# Fitting an antibody to a kinase's tryptophan patch

A tryptophan sits on a helix near the end of this target, with a phenylalanine, a leucine and an isoleucine close by. Lysines and a terminal arginine border this greasy patch. The target is a serine/threonine protein kinase, or possibly one domain of it, and the binder is an antibody Fv.

Target sequence: MNYQKYGIDPAFVERIKMKMKNPQTKERVKQILEGATKADLQNRPKVAKLLGKISVVLGENLTAVQKNQIIDFVIAQKIDPGNTFHLIKLWGMFR

Starting design: VH: EVQLVESGGGLVQPGGSLRLSCAASGFTLDGSFVHWVRQAPGKGLEWVAKIDTVLDYKYYADSVKGRFTISADTSKNTAYLQMNSLRAEDTAVYYCSRWSYTSDDRINNYWGQGTLVTVSS VL: DIQMTQSPSSLSASVGDRVTITCRASQDISDALAWYQQKPGKAPKLLIYSADILESGVPSRFSGSRSGTDFTLTISSLQPEDFATYYCQQLLYRGPSTFGQGTKVEIK

The two are predicted to dock like this:
């Protein structure tokens, strides 16, 4: 999995996936991500802000190291949230 | 073997309802994007609905909005299309189509064989 | 909704011919476009995704390209098994998806 190259723990990923099965949690995360653009997801301060909001919803206290690892991963993927093929790849990495 | 199998088609009167199933085997639907696509006899492909099985975003063609509902039950590895208030123009072969990412850094797209829905008096 | 205008609606060609089919999107869709082949009585089969990426197992005589909102499928040397109907599909994440009207490729 490409995310592990960034130091992101598989156990953390599985914990997040389980939390996202909760419909209220999923909806709150979806609302935070609404309107995010390709430019936003290439901007480290904006990604950090989104990650901060999501971590509160998920009840996760991320260390500074974990935050940087996740931000580095997001930037490196060059995500266009309007492009289905980019999202297919992103979701497949975490399967 | 990887398969998508549609079922639930048949003959129904106008105003009736049907529920189509798209059962996946050999892979998991979780993390997939699933589309329903229909094709009336002798006509081209018409997109009907799609679902992101991760975030549960759903979209519909204008021609079916308010009448059809797409869903997925990842614990049963099956996607569904609930069709209500059926009309003659809904007569078609209905396909499910699935997009996913493979472990070798590629994207795959699979289609089922289709199930026929006939709406007639 | 985003309209996909596919042309031509049909064409006649001989084995060995170079065949070109186009789709025009009514607005920018980036490279979120797929091409499919469909033979009578069969489900569609993916040929190309992301406008120009060839699906695994698809012969290299198929290729795709994009110029702005104009997308092209090319068959460099038509083979007997290539007589089929071809469709494009726009695949933006948000909103409805749409297919082109289809292009029937017939033997001359």
């Amino acid at each position: 999995m490409n995310y592990q190259k960034y130091g992101i723990d598989p156990a953390f990923v599985e914990r997040i996936k389980m939390k996202m099965k909760n419909p209220q949690t999923k909806e709150r995360v979806k609302q935070i991500l609404e309107g995010a653009t390709k430019a936003d997801l290439q901007n480290r301060p904006k990604v950090a802000k989104l990650l901060g909001k999501i971590s509160v919803v998920l009840g996760e206290n991320l260390t500074a190291v974990q935050k940087n690892q996740i931000i580095d991963f997001v930037i490196a993927q060059k995500i266009d949230p309007g492009n289905t093929f980019h999202l297919i790849k992103l979701w497949g990495m975490f399967r | 073997e990887v398969q998508l199998v549609e079922s639930g088609g048949g003959l129904v009167q106008p105003g009736g309802s049907l529920r189509l199933s798209c059962a996946a085997s050999g892979f998991t639907l979780d993390g997939s994007f699933v589309h329903w696509v229909r094709q009336a006899p002798g006509k081209g492909l018409e997109w009907v609905a799609k679902i992101d099985t991760v975030l549960d975003y759903k979209y519909y063609a204008d021609s079916v909005k308010g009448r059809f509902t797409i869903s997925a039950d990842t614990s049963k590895n099956t996607a569904y299309l609930q069709m209500n208030s059926l009309r003659a123009e809904d007569t078609a072969v209905y396909y499910c189509s699935r997009w996913s990412y493979t472990s070798d850094d590629r994207i795959n797209n699979y289609w089922g064989q289709g199930t026929l829905v006939t709406v007639s008096s | 909704d985003i309209q996909m205008t596919q042309s031509p609606s049909s064409l006649s060609a001989s084995v060995g011919d170079r065949v070109t089919i186009t789709c025009r999107a009514s607005q920018d869709i980036s490279d979120a476009l797929a091409w499919y082949q469909q033979k009578p009585g069969k489900a569609p089969k993916l040929l190309i995704y992301s406008a120009d990426i060839l699906e695994s197992g698809v012969p290299s005589r198929f290729s795709g390209s994009r110029s702005g909102t104009d997308f092209t499928l090319t068959i460099s040397s038509l083979q007997p098994e290539d007589f089929a109907t071809y469709y494009c599909q726009q695949l933006l994440y948000r909103g409805p998806s749409t297919f082109g009207q289809g292009t029937k490729v017939e033997i001359k």

Antibody residues carry HC or LC, for heavy or light chain, and all others belong to the target. Numbering runs sequentially along each chain. Every structure and binding outcome here is computed, not measured.

## The light chain beside Phe85

The first trial puts histidine in place of HC Tyr57, phenylalanine in place of both HC Tyr101 and LC Tyr93, and serine in place of LC Ala32. The tyrosines rest on Lys30, the Ile88 helix and the Gly82 loop respectively, while the alanine grazes Asn83 and Phe85. The variant's predicted grip is far looser. No reliable bound arrangement emerges, and no single substitution can be blamed.

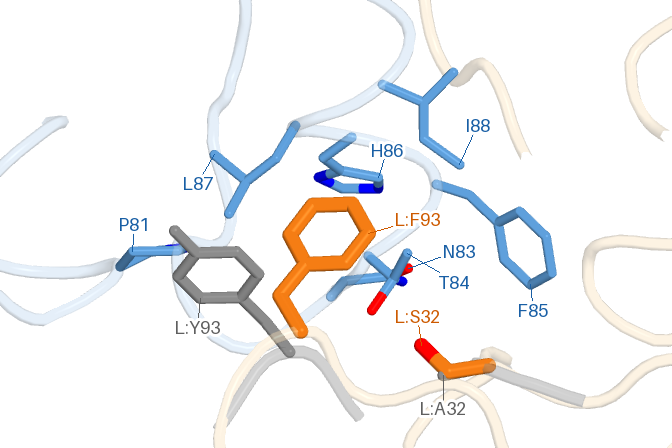
LC Tyr93 to phenylalanine and LC Ala32 to serine near Asn83, Phe85 and Leu87, overlaid on the earlier pose, with old side chains gray, new ones orange and target residues blue. Dashes in these pictures mark polar contacts in a single prediction; the text counts only contacts that most of the models share.

Next comes tyrosine in place of LC Ser50, which only brushes Phe85. This is probably a worse binder, by prediction. The ring lies against Phe85 and His86 and hydrogen-bonds to the latter, but HC Leu55 loses its hold on Lys30. That distant shift may offset the local gain.

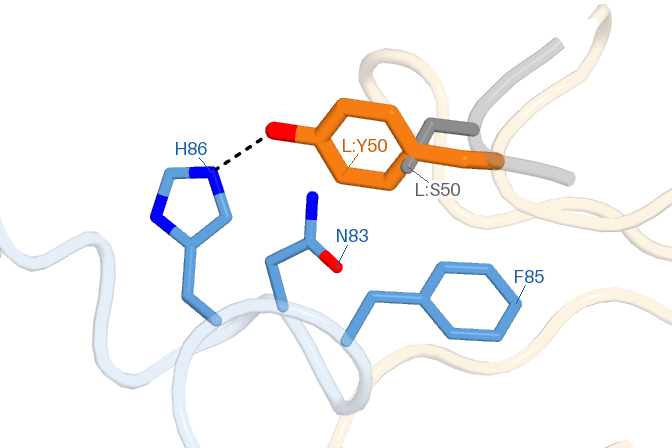
Tyrosine in place of LC Ser50, with Asn83, Phe85 and His86.

Valine in place of HC Asp56 is paired with aspartate in place of LC Leu33. The old residues skim Lys26 and Lys30, and Phe85, respectively. Under this pair, predicted affinity goes down. Neither newcomer gains contact, and a backbone-to-backbone hydrogen bond between LC Leu91 and Thr84 disappears. Putting charge at a normally buried light-chain position may unsettle the loops.

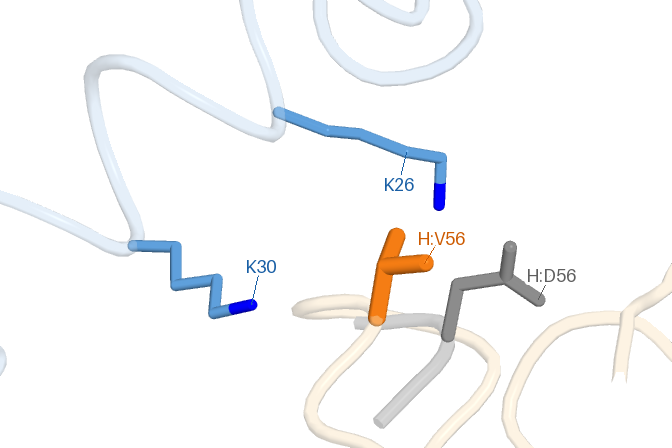
Valine in place of HC Asp56, with Lys26 and Lys30.

## HC CDR3 and LC CDR1 along the Ile88 helix

Now glycine goes in place of HC Tyr101, which covers Ile88, Lys89 and Gly92 and makes a backbone hydrogen bond to Arg95. Computed affinity afterward stands far below that of the best design so far. The complex has no dependable structure. Glycine presumably leaves this stretch of helix bare and makes the loop floppier.

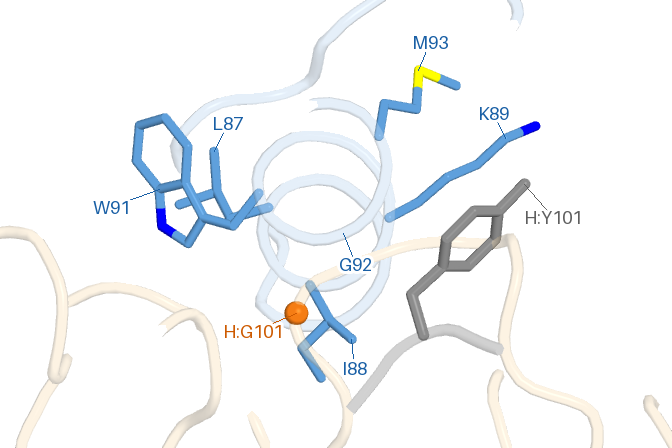
Glycine in place of HC Tyr101, overlaid on the earlier pose near Ile88, Lys89 and Gly92.

The same glycine is then combined with glutamate in place of LC Asp31, which hydrogen-bonds to Asn83, and valine in place of LC Ala32, at the edge of Asn83 and Phe85. The modelled grip is far looser, again without a trustworthy pose. Since glycine alone does as much, this says little about its companions.

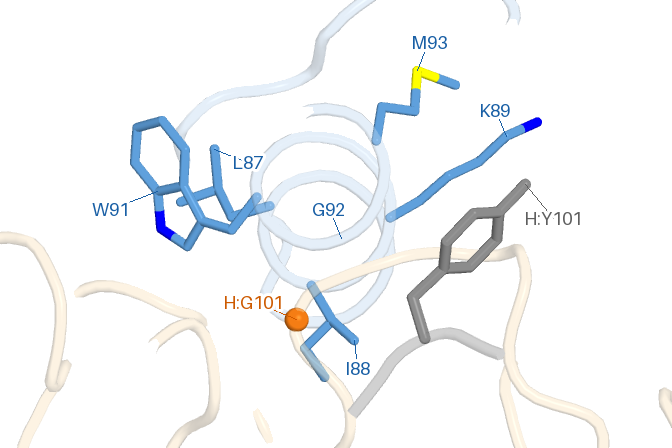
The HC Tyr101 to glycine substitution, overlaid on the earlier pose beside Ile88, Lys89 and Trp91.

The following trial takes valine in place of LC Ala32 by itself, where the methyl group scarcely reaches Asn83 and Phe85. The prediction is a probably better binder, and the valine is carried forward. It nestles against both residues, so its two extra carbons likely fill a small gap. Elsewhere, HC Tyr57 gains a hydrogen bond to the Lys30 backbone, while LC Leu91 loses one of its bonds to Thr84.

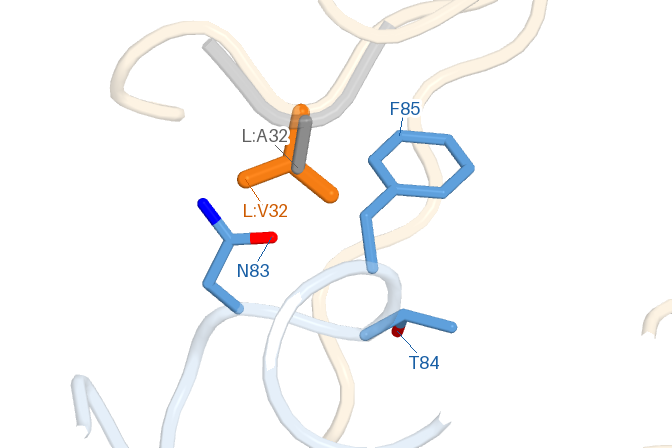
Valine in place of LC Ala32, with Asn83, Thr84 and Phe85.

Proline in place of LC Asp31, the partner of Asn83, comes with isoleucine in place of LC Leu92, which hardly meets Gly82 and Thr84. Under these substitutions, expected affinity drops sharply, and the binding geometry becomes uncertain. Proline cannot supply the aspartate's side-chain hydrogen bond and may distort the loop, though the isoleucine could also contribute.

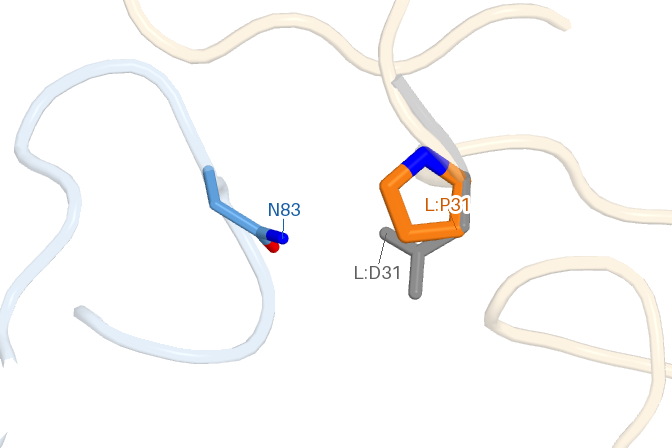
Proline in place of LC Asp31, overlaid on the earlier pose beside Asn83.

## The rims at Lys30 and Arg95

This trial has glutamine in place of HC Tyr57, which leans on Lys30 and bonds to its backbone, and serine in place of LC Arg94, which bonds to the Ala36 backbone. Predicted affinity ends up far below that of the best design so far. Glutamine hydrogen-bonds to Lys30 but no longer packs against it, serine finds no lasting partner, and HC Leu55 lets go of Lys30 and Trp91. One polar contact seems a poor exchange for a ring and a long arginine.

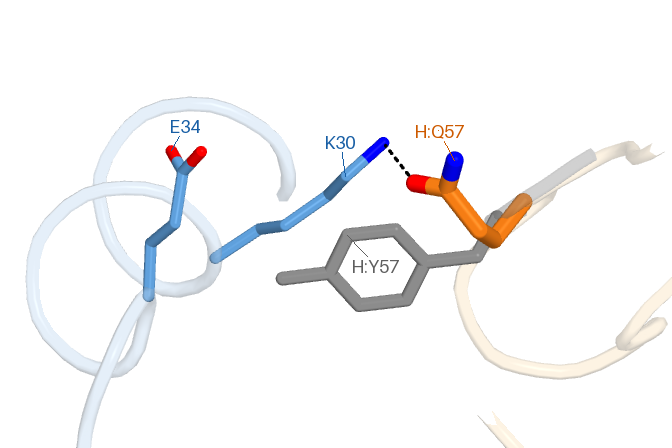
Glutamine in place of HC Tyr57, with Lys30 and Glu34.

Leucine goes in place of HC Tyr101, on Ile88, Lys89 and Gly92, and serine in place of HC Asn108, which has no stable contact. Glutamate in place of LC Asp31, at Asn83, joins them. The computed grip is tighter, and all three are kept.

The leucine covers Lys89 and Gly92, the glutamate preserves the Asn83 bond, and the serine stays clear of the target. HC Asp105 now forms a salt bridge with Arg95, and HC Arg98 no longer crowds that like charge. HC Leu55 also moves from Lys30 to Leu33. Better charge pairing is a plausible reason, but the credit cannot be divided.

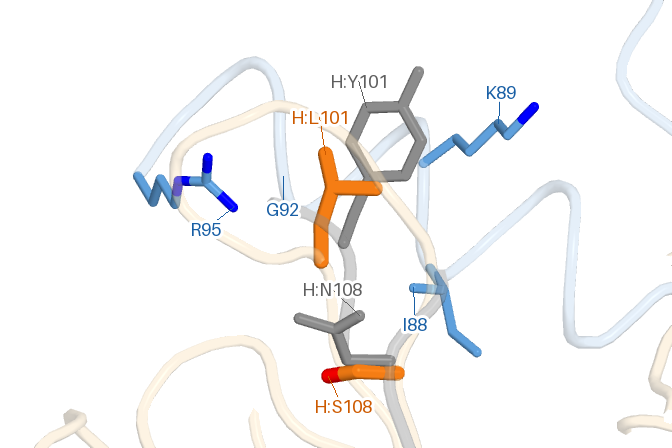
Leucine in place of HC Tyr101 and serine in place of HC Asn108, with Ile88, Lys89, Gly92 and Arg95.

Glycine in place of HC Ser103, which grazes Arg95, accompanies alanine in place of LC Leu91, which sits on Phe85 and bonds to Thr84 through its backbone. This is probably a weaker binder, as modelled. Alanine retains the bond but falls short of Phe85, glycine loses touch with the target, and contacts with Leu33 and Pro81 fade. Uncovering the phenylalanine is a likely cost.

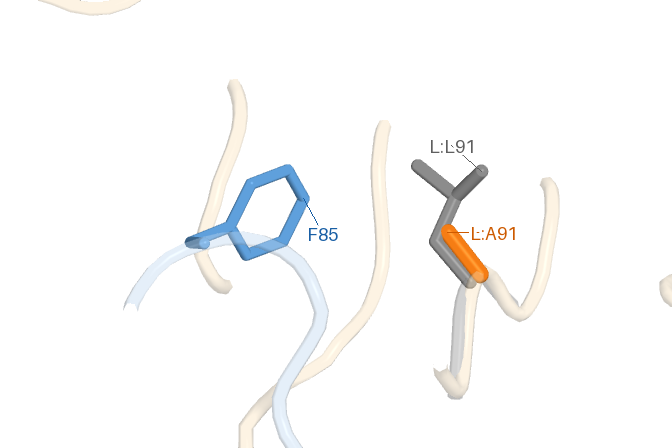
Alanine in place of LC Leu91, with Phe85.

Another trial puts proline in place of HC Thr53, methionine in place of HC Leu101 and arginine in place of LC Glu31. The old residues respectively brush Lys26, cover Lys89 and Gly92, and bond to Asn83. Predicted affinity falls steeply, leaving no credible pose to inspect. A stiffened backbone, a more flexible side chain and a reversed charge are all suspects.

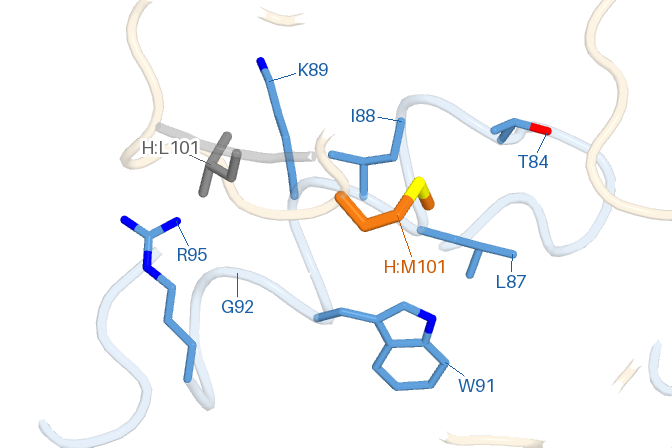
Methionine in place of HC Leu101, overlaid on the earlier pose near Ile88, Lys89, Gly92 and Arg95.

## Around Trp91 and Lys26

Leucine goes in place of HC Gly31, which barely reaches Trp91, and phenylalanine in place of HC Tyr57, which packs and hydrogen-bonds at Lys30. Expected affinity stands above that of the best design so far, so both stay. The leucine meets Trp91 and Arg95, while the phenylalanine spans Lys30 and Glu34. Added nonpolar contact probably helps, as even charged side chains have carbon stems to lean on. The tyrosine's hydroxyl appears dispensable in this pairing.

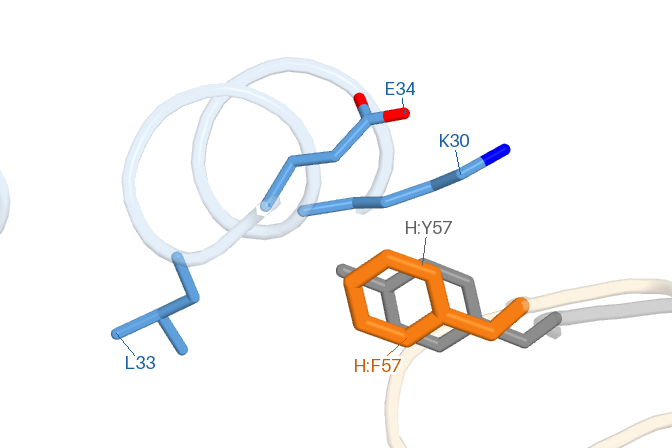
Phenylalanine in place of HC Tyr57, with Lys30, Leu33 and Glu34.

Next are tryptophan in place of HC Asp56, now resting on Lys26, threonine in place of HC Ser103, at the fringe of Arg95, and tyrosine in place of LC Leu91, at Thr84 and Phe85. The predicted grip is far looser, and no convincing complex forms. All three side chains grow, so crowding is possible, but no contacts are available to confirm it.

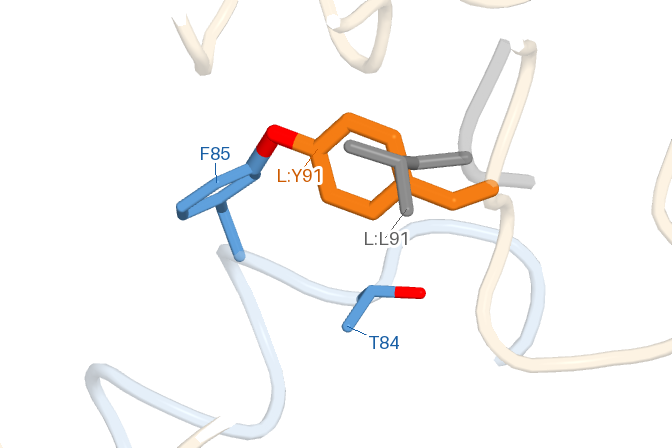
Tyrosine in place of LC Leu91, with Thr84 and Phe85.

Asparagine in place of HC Asp56, against Lys26, is tried with phenylalanine in place of LC Leu33, which skims Phe85. The prediction is a probably neutral change, and neither is adopted. Both keep their predecessors' contacts, although HC Leu55 slips off Trp91 and HC Trp99 off Ile88. The aspartate makes no salt bridge here, which may be why its charge is little missed.

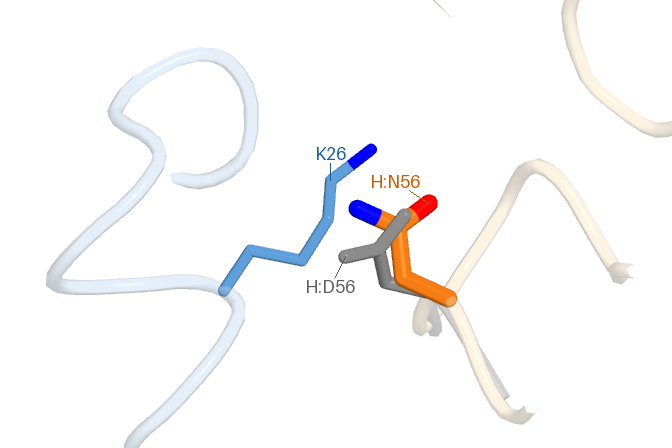
Asparagine in place of HC Asp56, with Lys26.

The next trial puts asparagine in place of HC Asp52, which grazes Trp91, and alanine in place of HC Asp105, the salt-bridge partner of Arg95. It also has leucine in place of LC Arg94, which touches Gly35 and bonds to the Ala36 backbone. Under this set, computed affinity goes down. Asparagine settles against Trp91, but alanine loses the target and leucine merely brushes Pro81. The two lost polar anchors likely outweigh the gain.

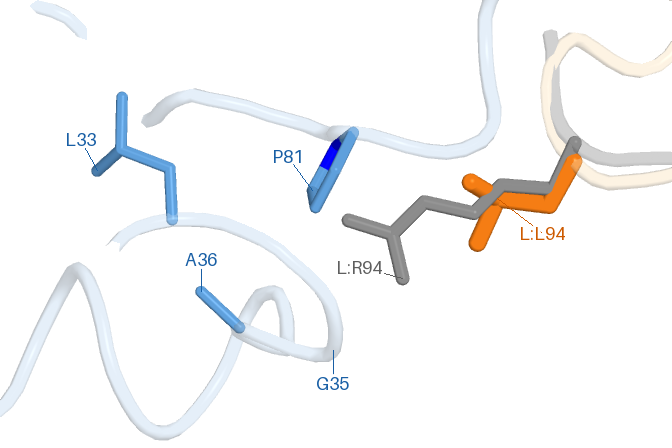
Leucine in place of LC Arg94, with Leu33, Gly35, Ala36 and Pro81.

Isoleucine then goes in place of HC Phe33, which touches Thr84, Leu87, Ile88 and Trp91, and glutamate in place of HC Asp56, on Lys26. With them come glycine in place of HC Ser100, at the edge of Ile88, and phenylalanine in place of LC Tyr93, on Pro81, Gly82 and Leu87. Predicted affinity stands above that of the best design so far, and all four are retained.

The longer glutamate forms a salt bridge with Lys26, and its backbone bonds to Lys30. Isoleucine gives up Leu87, while the new phenylalanine leaves Pro81 and reaches Trp91, keeping its backbone bonds to Gly82 and Thr84. Glycine still only grazes Ile88. The smaller isoleucine may make room for the light-chain ring, though none of the four is tested alone.

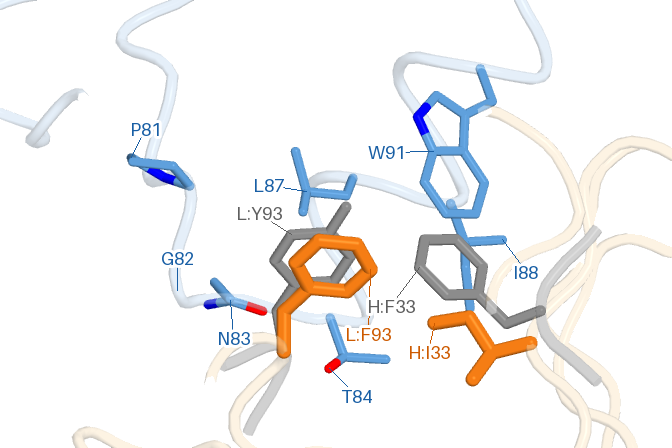
Phenylalanine in place of LC Tyr93 and isoleucine in place of HC Phe33, with Gly82, Thr84, Leu87, Ile88 and Trp91.

## The interface as a whole

That design is the best overall, with a confidently modelled interface and far stronger predicted binding than the start. It carries HC Leu31, Ile33, Glu56, Phe57, Gly100, Leu101 and Ser108, plus LC Glu31, Val32 and Phe93.

Final design: VH: EVQLVESGGGLVQPGGSLRLSCAASGFTLDLSIVHWVRQAPGKGLEWVAKIDTVLEFKYYADSVKGRFTISADTSKNTAYLQMNSLRAEDTAVYYCSRWGLTSDDRISNYWGQGTLVTVSS VL: DIQMTQSPSSLSASVGDRVTITCRASQDISEVLAWYQQKPGKAPKLLIYSADILESGVPSRFSGSRSGTDFTLTISSLQPEDFATYYCQQLLFRGPSTFGQGTKVEIK

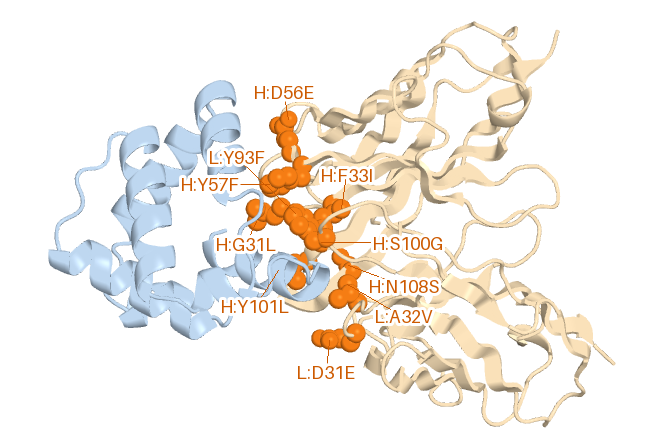
The whole final complex, with the target pale blue, the binder pale orange and side chains that differ from the start as orange spheres.

The predictions favor close nonpolar cover over the target's central patch. Trp91 takes HC Leu31, Ile33 and Val54 along with LC Phe93. Phe85 takes HC Trp99, HC Ile107, LC Tyr49 and LC Val32, the only substitution shown to help by itself. Ile88 and Lys89 suit a substantial hydrophobic side chain at HC 101, with leucine in the best design.

Around the rim, the models favor acids that reach the positive charges: HC Glu56 for Lys26 and HC Asp105 for Arg95. They also favor a ring at HC 57 against Lys30, an acidic hydrogen-bond partner at LC 31 for Asn83, and LC Arg94 for the backbone near Ala36. The LC CDR3 backbone should stay bonded to Gly82 and Thr84.

The clearest things to avoid are glycine at HC 101 and tyrosine at LC 50. On evidence from combined substitutions only, the predictions also discourage prolines at HC 53 and LC 31, resizing LC Leu91, adding charge at LC 33 and stripping away the polar anchors.